An antibody Fv against a Legionellaceae CFEM domain protein

A tyrosine on a helix stood out at this site, touched by both chains of the starting antibody. The target was an extracellular membrane CFEM domain-containing protein from Legionellaceae, possibly only one domain of it. All structures and binding effects were computed with a model, and none were measured.

Target sequence: MNGSIKGVLACCLLAFGSASFAACPSAAPITSAQFCQSFKAATECHCVFSGLRGGICTNMNQFYIKMINTLGTLPRVCSLQRYTATQECIDDWNCYRYGGLTSDGQLCSGTGHACD

Starting Fv: VH: QVHLQQSGAELLRPGTSVKMSCKASGYTFTNYRIGWTKQRPGHGLEWIGDILPAVGRANYNEKFKGKATLTADKSSSTAYMQFSSLTSEDSAIYYCARLDIGPDGGQVMQYWGQGTSVTVSS VL: DIILTQDELSNPVTSGESVSISCRSSKSLDDEDSDFEMNWFLQRPGQSPQLLIYLISRRHSGVSDRFSGSGSGTDFTLEISRVKAEDVGVYYCQQNDRRSFTFGGGTKLEIK

A model of the two together, with the target as the first chain:
Amino acid sequence: MNGSIKGVLACCLLAFGSASFAACPSAAPITSAQFCQSFKAATECHCVFSGLRGGICTNMNQFYIKMINTLGTLPRVCSLQRYTATQECIDDWNCYRYGGLTSDGQLCSGTGHACD
Amino acid sequence: QVHLQQSGAELLRPGTSVKMSCKASGYTFTNYRIGWTKQRPGHGLEWIGDILPAVGRANYNEKFKGKATLTADKSSSTAYMQFSSLTSEDSAIYYCARLDIGPDGGQVMQYWGQGTSVTVSS
Amino acid sequence: DIILTQDELSNPVTSGESVSISCRSSKSLDDEDSDFEMNWFLQRPGQSPQLLIYLISRRHSGVSDRFSGSGSGTDFTLEISRVKAEDVGVYYCQQNDRRSFTFGGGTKLEIK
């Protein structure tokens, strides 16, 4: 396993292992009023288990920017993670950051608000 | 094809109001926010705000709160912006744009209307 | 609010040469509170703005590979290689911090 931050992120995001599933909660559906809190909790858990510093992992926006700067694009980030389907990961982040409607035309977070 | 058609040029007196329109076609109007920008010669581009037509919720640049009112009519696929208490500083070209998420992520203003010229005579 | 500063180009550019357009942000991408993304637009004379670059470095569909974007922290650059007459106009950087959008003051490109 690479000791670099890039290697740690890629390794953990590529992992489809029982340790990742057993240790971290699942996010509520994108349209749920509980989406924002649950996606944050799941994401923070995965971030911590990837070996990043806890401060980055509790700041969703900083973590998002770090992933993009490291891996290039949201689709690339989401294609490497194994916790959810690639498109679900993309939709979750877009709803979290921007709000609006899902690709199905339903309100993000139940209200259409961004999560933070 | 996504298309945003804006209303025609306006010549107005100070102290009046104007309501301009942005008619959308070629996509599901309610699914995307419509943003508005102001362009005065020498002042570049300024974001005014945006509206999510599905729920009618608008976000405003603080500079334009109380000045601009954003609305949307789902049945006509038209977004509206109203300016009140016009002054010469409101003379500008006003653009609407659809807010998208780029294919690689990130929020963008990808599709723009042709602009509405507003002139406030002194 | 974030302030985006764009410098003026000192002279018209010679056709066929390269030019760099800078955009400096008052807030760093690396700050713990940062949530912004950088985009670039071209406004040709008499036209609406058009998207060139989004997410710092991603070309919008149909944009020539002569355009490239880069940057991090507070400093962002649009590079234009082999400048052509069709590149004349004003270039705006824009940040989107999910609460608001801010444009830079614009950089005018002229060809001599």
């Amino acid at each position: 396993m690479n000791g670099s931050i890039k290697g740690v992120l890629a390794c953990c995001l590529l992992a489809f292992g029982s340790a990742s599933f057993a240790a971290c909660p699942s996010a509520a559906p994108i349209t749920s009023a509980q989406f924002c809190q649950s996606f944050k909790a799941a994401t923070e858990c995965h971030c911590v288990f990837s070996g990043l510093r806890g401060g980055i992992c509790t700041n969703m926006n900083q973590f998002y920017i770090k992933m993009i700067n490291t891996l290039g694009t949201l689709p690339r980030v989401c294609s490497l993670q194994r916790y959810t389907a690639t498109q679900e990961c993309i939709d979750d982040w877009n709803c979290y950051r921007y709000g609006g409607l899902t690709s199905d035309g339903q309100l993000c977070s139940g209200t259409g608000h961004a999560c933070d | 094809q996504v298309h945003l058609q804006q209303s025609g040029a306006e010549l107005l007196r100070p102290g009046t109001s104007v309501k301009m329109s942005c008619k959308a076609s070629g996509y599901t109007f309610t699914n995307y926010r419509i943003g508005w920008t102001k362009q005065r010669p020498g002042h570049g581009l300024e974001w005014i705000g945006d509206i999510l037509p599905a729920v009618g919720r608008a976000n405003y640049n603080e500079k334009f709160k109380g000045k601009a009112t954003l609305t949307a009519d789902k049945s006509s696929s038209t977004a509206y912006m109203q300016f009140s208490s016009l002054t010469s500083e409101d003379s500008a070209i006003y653009y609407c744009a659809r807010l998208d998420i780029g294919p690689d992520g990130g929020q963008v203003m990808q599709y723009w209307g042709q602009g509405t010229s507003v002139t406030v005579s002194s | 609010d974030i302030i985006l500063t764009q410098d003026e180009l000192s002279n018209p550019v010679t056709s066929g040469e390269s030019v760099s357009i800078s955009c400096r942000s008052s807030k760093s991408l690396d700050d713990e509170d940062s949530d912004f993304e950088m985009n670039w637009f071209l406004q040709r004379p008499g036209q609406s703005p058009q998207l060139l670059i989004y997410l710092i470095s991603r070309r919008h569909s149909g944009v020539s590979d002569r355009f490239s974007g880069s940057g991090s922290g507070t400093d962002f650059t649009l590079e234009i290689s082999r400048v052509k007459a069709e590149d004349v106009g004003v270039y705006y950087c824009q940040q989107n911090d999910r609460r608001s959008f801010t444009f830079g003051g614009g950089t005018k490109l002229e060809i001599k």

Heavy and light chain residues carry the prefixes H: and L:, numbered sequentially along each chain, and target residues have no prefix. The tyrosine, Y98, lay beside R97, with L101 and H113 in a following loop. Each variant was compared with the reference, the best design up to that point, initially the starting Fv.

The first variant combined H:L52I and H:R57L in CDR-H2. H:L52 had packed on L101, while H:R57 had hydrogen-bonded to the T111 backbone and rested on H113. The pair was predicted to bind worse. Isoleucine kept L101 and reached G112, and leucine kept H113. Leucine cannot donate a side-chain hydrogen bond, so losing the link to T111 was a plausible cost.

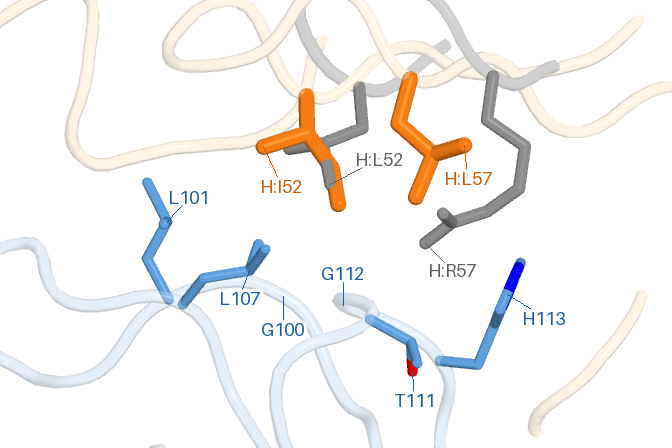
H:L52I and H:R57L near L101, T111, G112 and H113, with old side chains in gray, new ones in orange and target residues in blue. Only one of the repeated predictions is pictured each time, with dashes for its possible hydrogen bonds; the text counts only contacts that most of the models share.

H:R33P and L:R58Y replaced an arginine that grazed Y98 and another that hydrogen-bonded to the G72 backbone. Together they were predicted to weaken binding greatly. The model could not place the Fv with confidence, leaving no new contacts to read. Proline may have distorted CDR-H1, or tyrosine may have been a poor fit near G72.

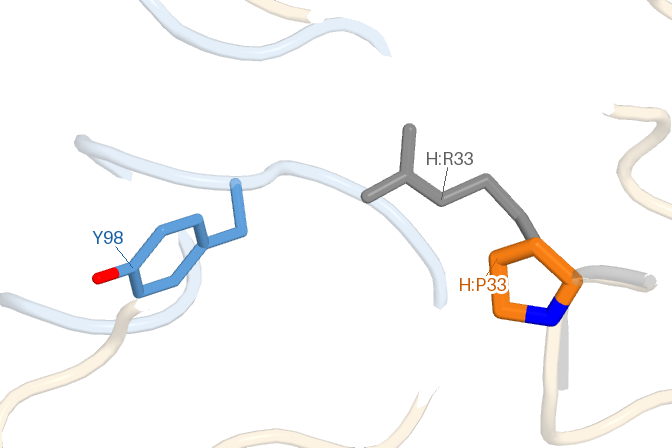
H:R33P near Y98, laid onto the reference pose.

L:L29F and L:N96I altered a leucine with no stable target contact and an asparagine at the edge of Y98. This was computed to be unfavorable. Phenylalanine reached I65, but isoleucine made no lasting contact, and L:R98 lost its hold on R97. That loss may have outweighed the added hydrophobic packing.

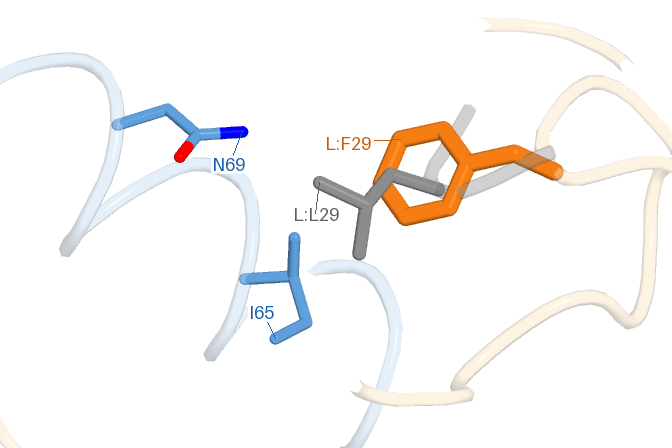
L:L29F beside I65 and N69.

Next came H:Q107L and L:D31E. The CDR-H3 glutamine had lain against Y98, and the CDR-L1 aspartate had only brushed Q62. The variant was predicted to bind far better, and it became the reference. Leucine still packed on Y98, probably offering the ring a better nonpolar partner, and L:E31 formed a backbone hydrogen bond with Q62. L:R98 also settled against N61, while L:E32 lost its bond to N59. The gain could not be assigned to either mutation alone.

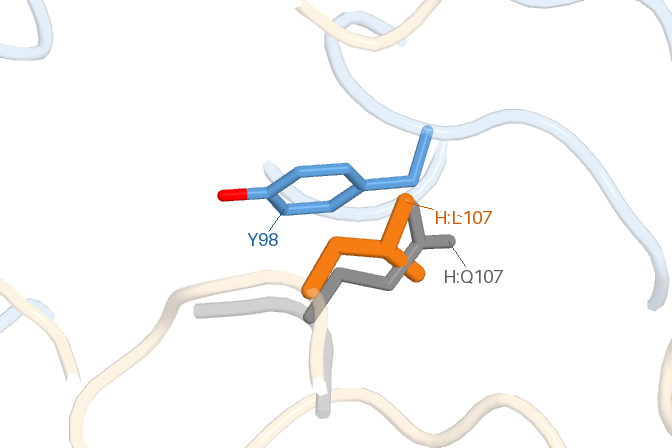
H:Q107L against Y98.

H:L52Y was paired with L:E37D. The leucine had contacted L101, and the glutamate had formed a salt bridge with R97 while hydrogen-bonding to and packing on Y98. The combination was predicted to be very harmful. No reliable pose emerged. Aspartate keeps the charge but may have been too short to reach both partners, and tyrosine may have crowded the L101 loop.

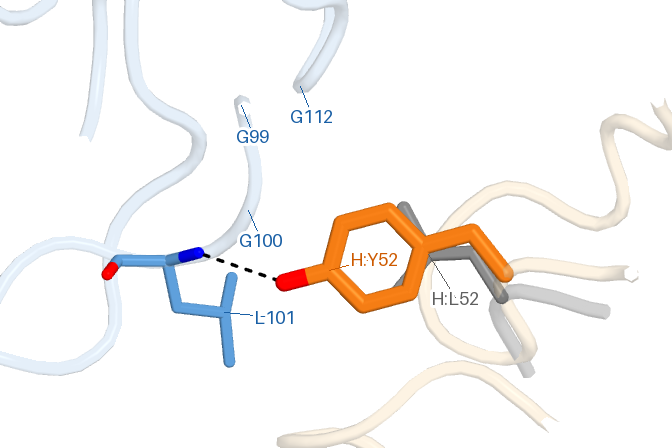
H:L52Y beside G99, G100, L101 and G112.

H:P103R and L:N96Y changed a proline that skimmed P75 and an asparagine that by now had no consistent contact. They were predicted to strengthen binding, and both were carried into the new reference. The arginine remained marginal at P75, whereas L:Y96 packed on Y98 and L:R98 stopped doing so. An aromatic ring seemed to reach Y98 where isoleucine had not, although an effect of removing proline from CDR-H3 remained possible.

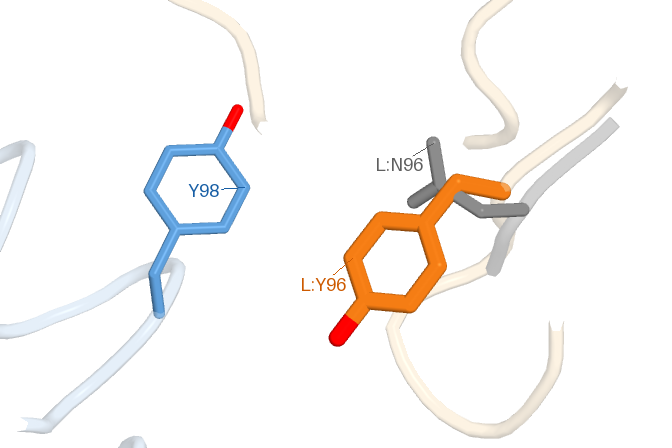
L:N96Y against Y98.

In this reference, H:R57 bonded to the T111 and G112 backbones and packed on H113, and L:E32 made a backbone hydrogen bond with Q62. Introducing H:R57V and L:E32P gave a variant predicted to bind far worse. Proline preserved the Q62 bond, but valine scarcely reached H113, and L:D35 lost its backbone bond with R97. Losing the arginine's grip on the loop was a likely contributor.

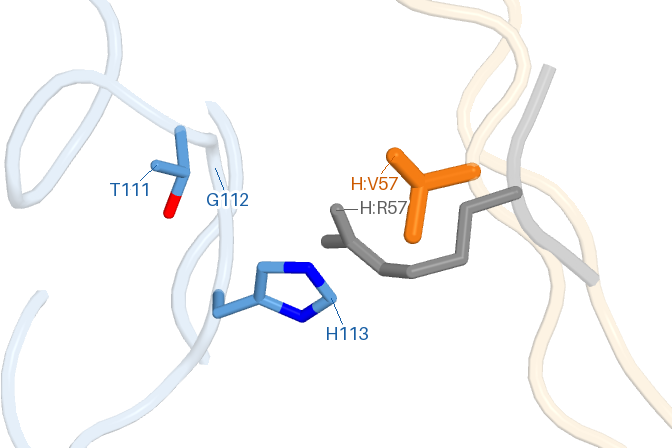
H:R57V near T111, G112 and H113.

H:R57T changed the same loop-binding arginine, alongside H:D104I, where aspartate had packed on T73 and bonded backbone to backbone with L74. The mutations were predicted to be harmful. Threonine made no stable contact, and isoleucine kept T73 but lost the L74 bond. Though polar, threonine was presumably too short to stand in for arginine.

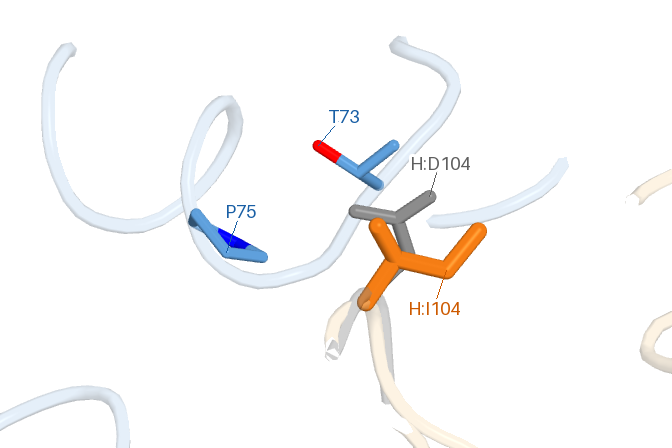
H:D104I beside T73 and P75.

H:R33E reversed the charge at the fringe of Y98, while L:D35Y replaced an aspartate that packed on N61 and made a backbone hydrogen bond with R97. The result was computed to be strongly unfavorable. The binding mode became uncertain. A bulky ring may not have fitted beside N61, and the charge reversal may have disturbed the heavy chain loops.

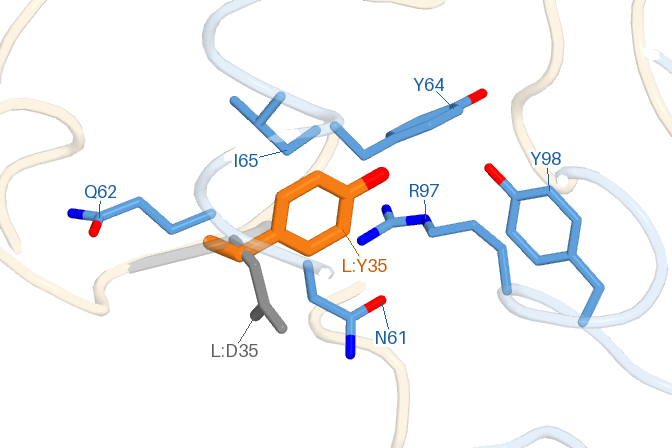
L:D35Y laid onto the reference pose near N61, Q62, R97 and Y98.

Both L:L29V and L:E32Q lay in CDR-L1, where the leucine lightly touched I65 and N69 and the glutamate had its backbone bond with Q62. These conservative mutations were predicted to weaken binding sharply. Neither new residue kept a contact, and the bonds from L:D35 to R97 and H:D104 to L74 disappeared. Such scattered losses suggested a shift of the whole Fv, which the local contacts did not explain.

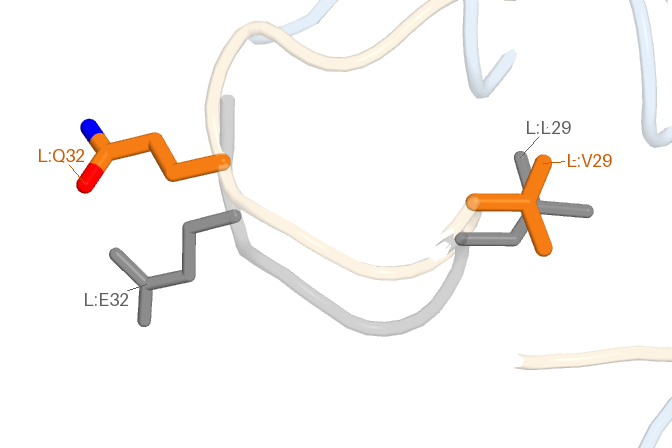
L:E32Q and L:L29V, with the old binder laid onto the new pose and no target residue close enough to draw.

H:G106F and L:Y96M both involved partners of Y98, which the glycine had bonded through its backbone and the tyrosine had packed against. Binding was predicted to be far worse. Phenylalanine found a hydrophobic patch of Y64, I65 and I68, and H:G105 gained backbone bonds to Y64 and Y98. However, methionine made no steady contact and L:E37 stopped packing on Y98. The new packing apparently did not make up for the disruption around that ring.

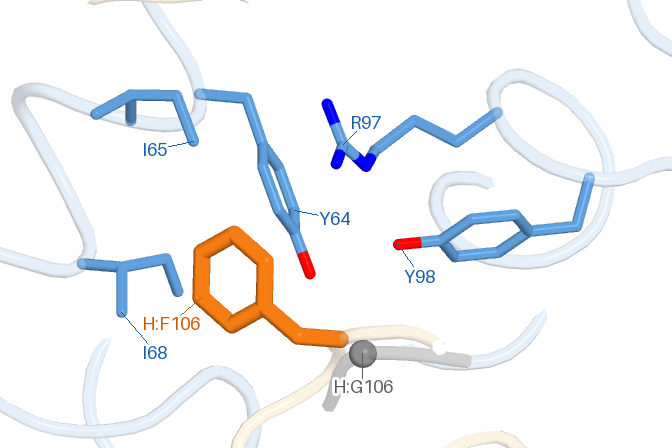
H:G106F among Y64, I65, I68, R97 and Y98.

H:R33S shortened the arginine bordering Y98, and L:L55K put a charge where leucine had packed on I68. The model predicted the pair to be highly harmful, and it gave no trustworthy pose. Lysine would suit a nonpolar patch poorly. Every variant lacking H:R33 had also lost its pose, hinting at a structural role that its slight contact did not explain.

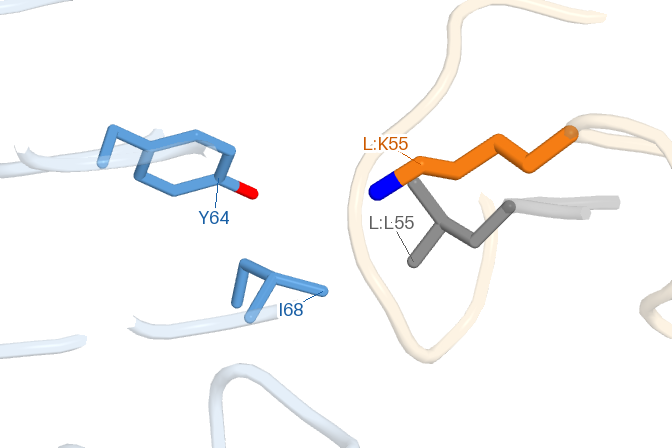
L:L55K near Y64 and I68.

H:G106R and H:L107E placed charges at the glycine that bonded to Y98 and the leucine that packed on it. They were computed to be very unfavorable. Without a dependable pose, the cause could only be inferred: burying charges beside Y98 would be costly, and the loop may have needed glycine's small size.

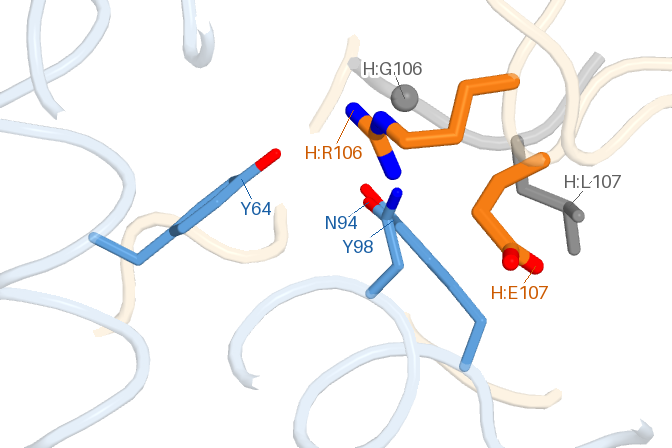
H:G106R and H:L107E laid onto the reference pose near Y64, N94 and Y98.

H:L52W and L:L55Y enlarged the leucines resting on L101 and I68, respectively. A large weakening of binding was predicted, and the Fv found no convincing position. Both rings were largely nonpolar, so size or shape was the likelier problem.

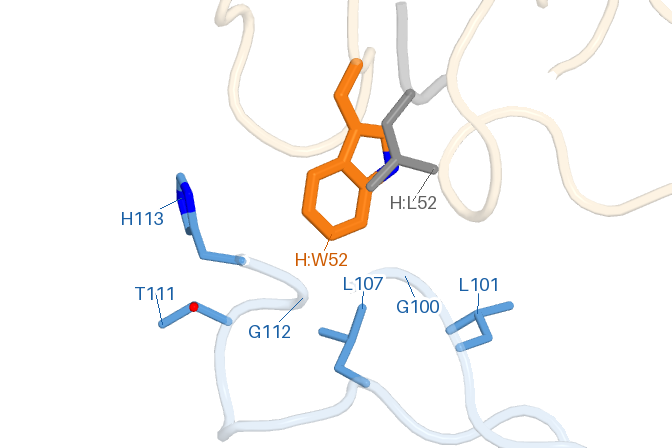
H:L52W near L101, L107 and the T111 to H113 loop.

H:L52P and H:I101G changed the leucine against L101 and the isoleucine against N94 and Y98. This variant was predicted to bind much worse. Its placement was unresolved. Glycine offered no side chain to cover Y98, and proline could have bent CDR-H2.

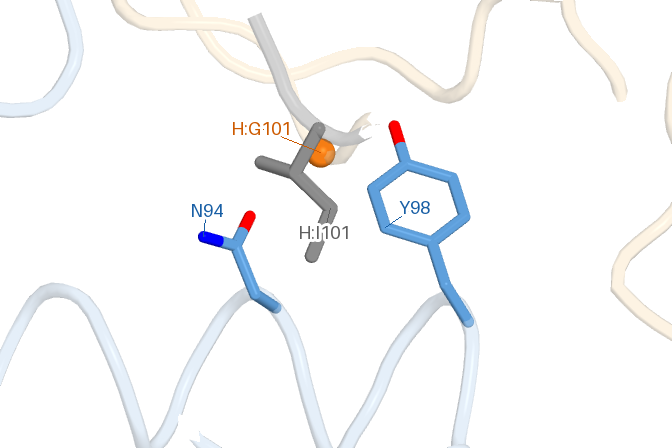
H:I101G beside N94 and Y98.

In CDR-L2, L:I56S and L:R58E replaced an isoleucine that glanced off N69 and an arginine now packing on T73. The pair was predicted to be severely harmful. No firm pose was obtained, and the modest original contacts did not explain so large an effect.

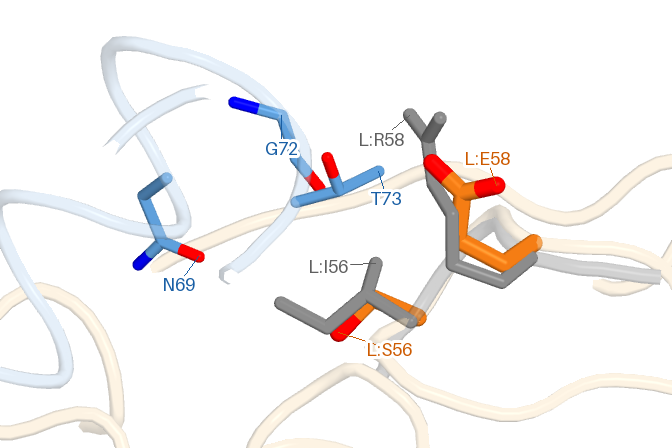
L:R58E and L:I56S laid onto the reference pose near N69, G72 and T73.

H:A54D and H:G106E introduced acids where alanine had packed on L101 and glycine had bonded to Y98. The computed effect was strongly unfavorable, with the pose left in doubt. Aspartate would have faced nonpolar leucines, and glutamate may have crowded CDR-H3.

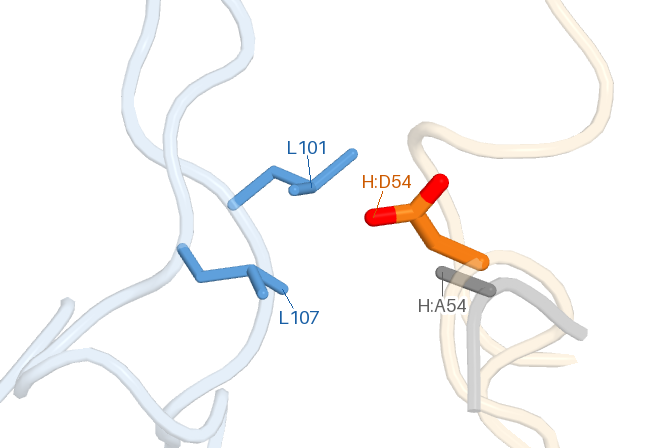
H:A54D near L101 and L107.

The best design overall carried H:Q107L, L:D31E, H:P103R and L:N96Y. It was predicted to bind far better than the start, with a confidently modelled interface.

Final Fv: VH: QVHLQQSGAELLRPGTSVKMSCKASGYTFTNYRIGWTKQRPGHGLEWIGDILPAVGRANYNEKFKGKATLTADKSSSTAYMQFSSLTSEDSAIYYCARLDIGRDGGLVMQYWGQGTSVTVSS VL: DIILTQDELSNPVTSGESVSISCRSSKSLDEEDSDFEMNWFLQRPGQSPQLLIYLISRRHSGVSDRFSGSGSGTDFTLEISRVKAEDVGVYYCQQYDRRSFTFGGGTKLEIK

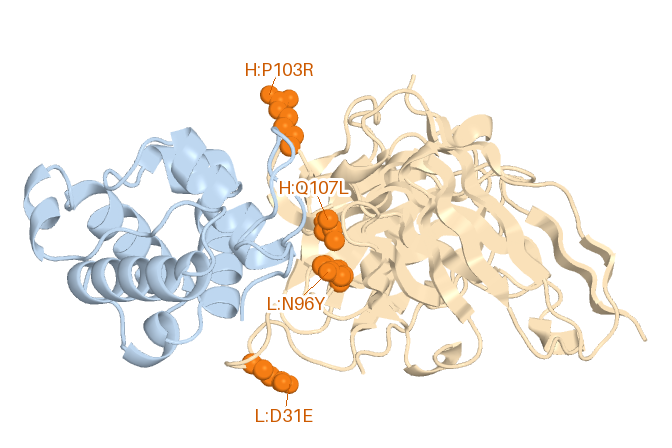
The final complex, with the target in pale blue, the binder in pale orange and side chains that differ from the start as orange spheres.

Because mutations came in pairs, preferences at single positions remained inferences. The predictions favored surrounding Y98 with aliphatic H:I101 and H:L107, aromatic L:Y96 and the backbone of H:G106, with a full-length glutamate at L:E37 linking it to R97. They favored modest nonpolar side chains on L101, L107 and I68, supplied by H:L52, H:A54, H:V55 and L:L55, and a long hydrogen-bond donor at H:R57 for the T111 and G112 backbones. At the edges, the best design used L:E31 and L:E32 at Q62, L:D35 and L:R98 at N61 and R97, and H:D104 and L:R58 at T73. The predictions disfavored variants that put charges on the nonpolar patches, put large rings at H:L52 or L:L55, added a side chain at H:G106, or replaced H:R33 or H:R57.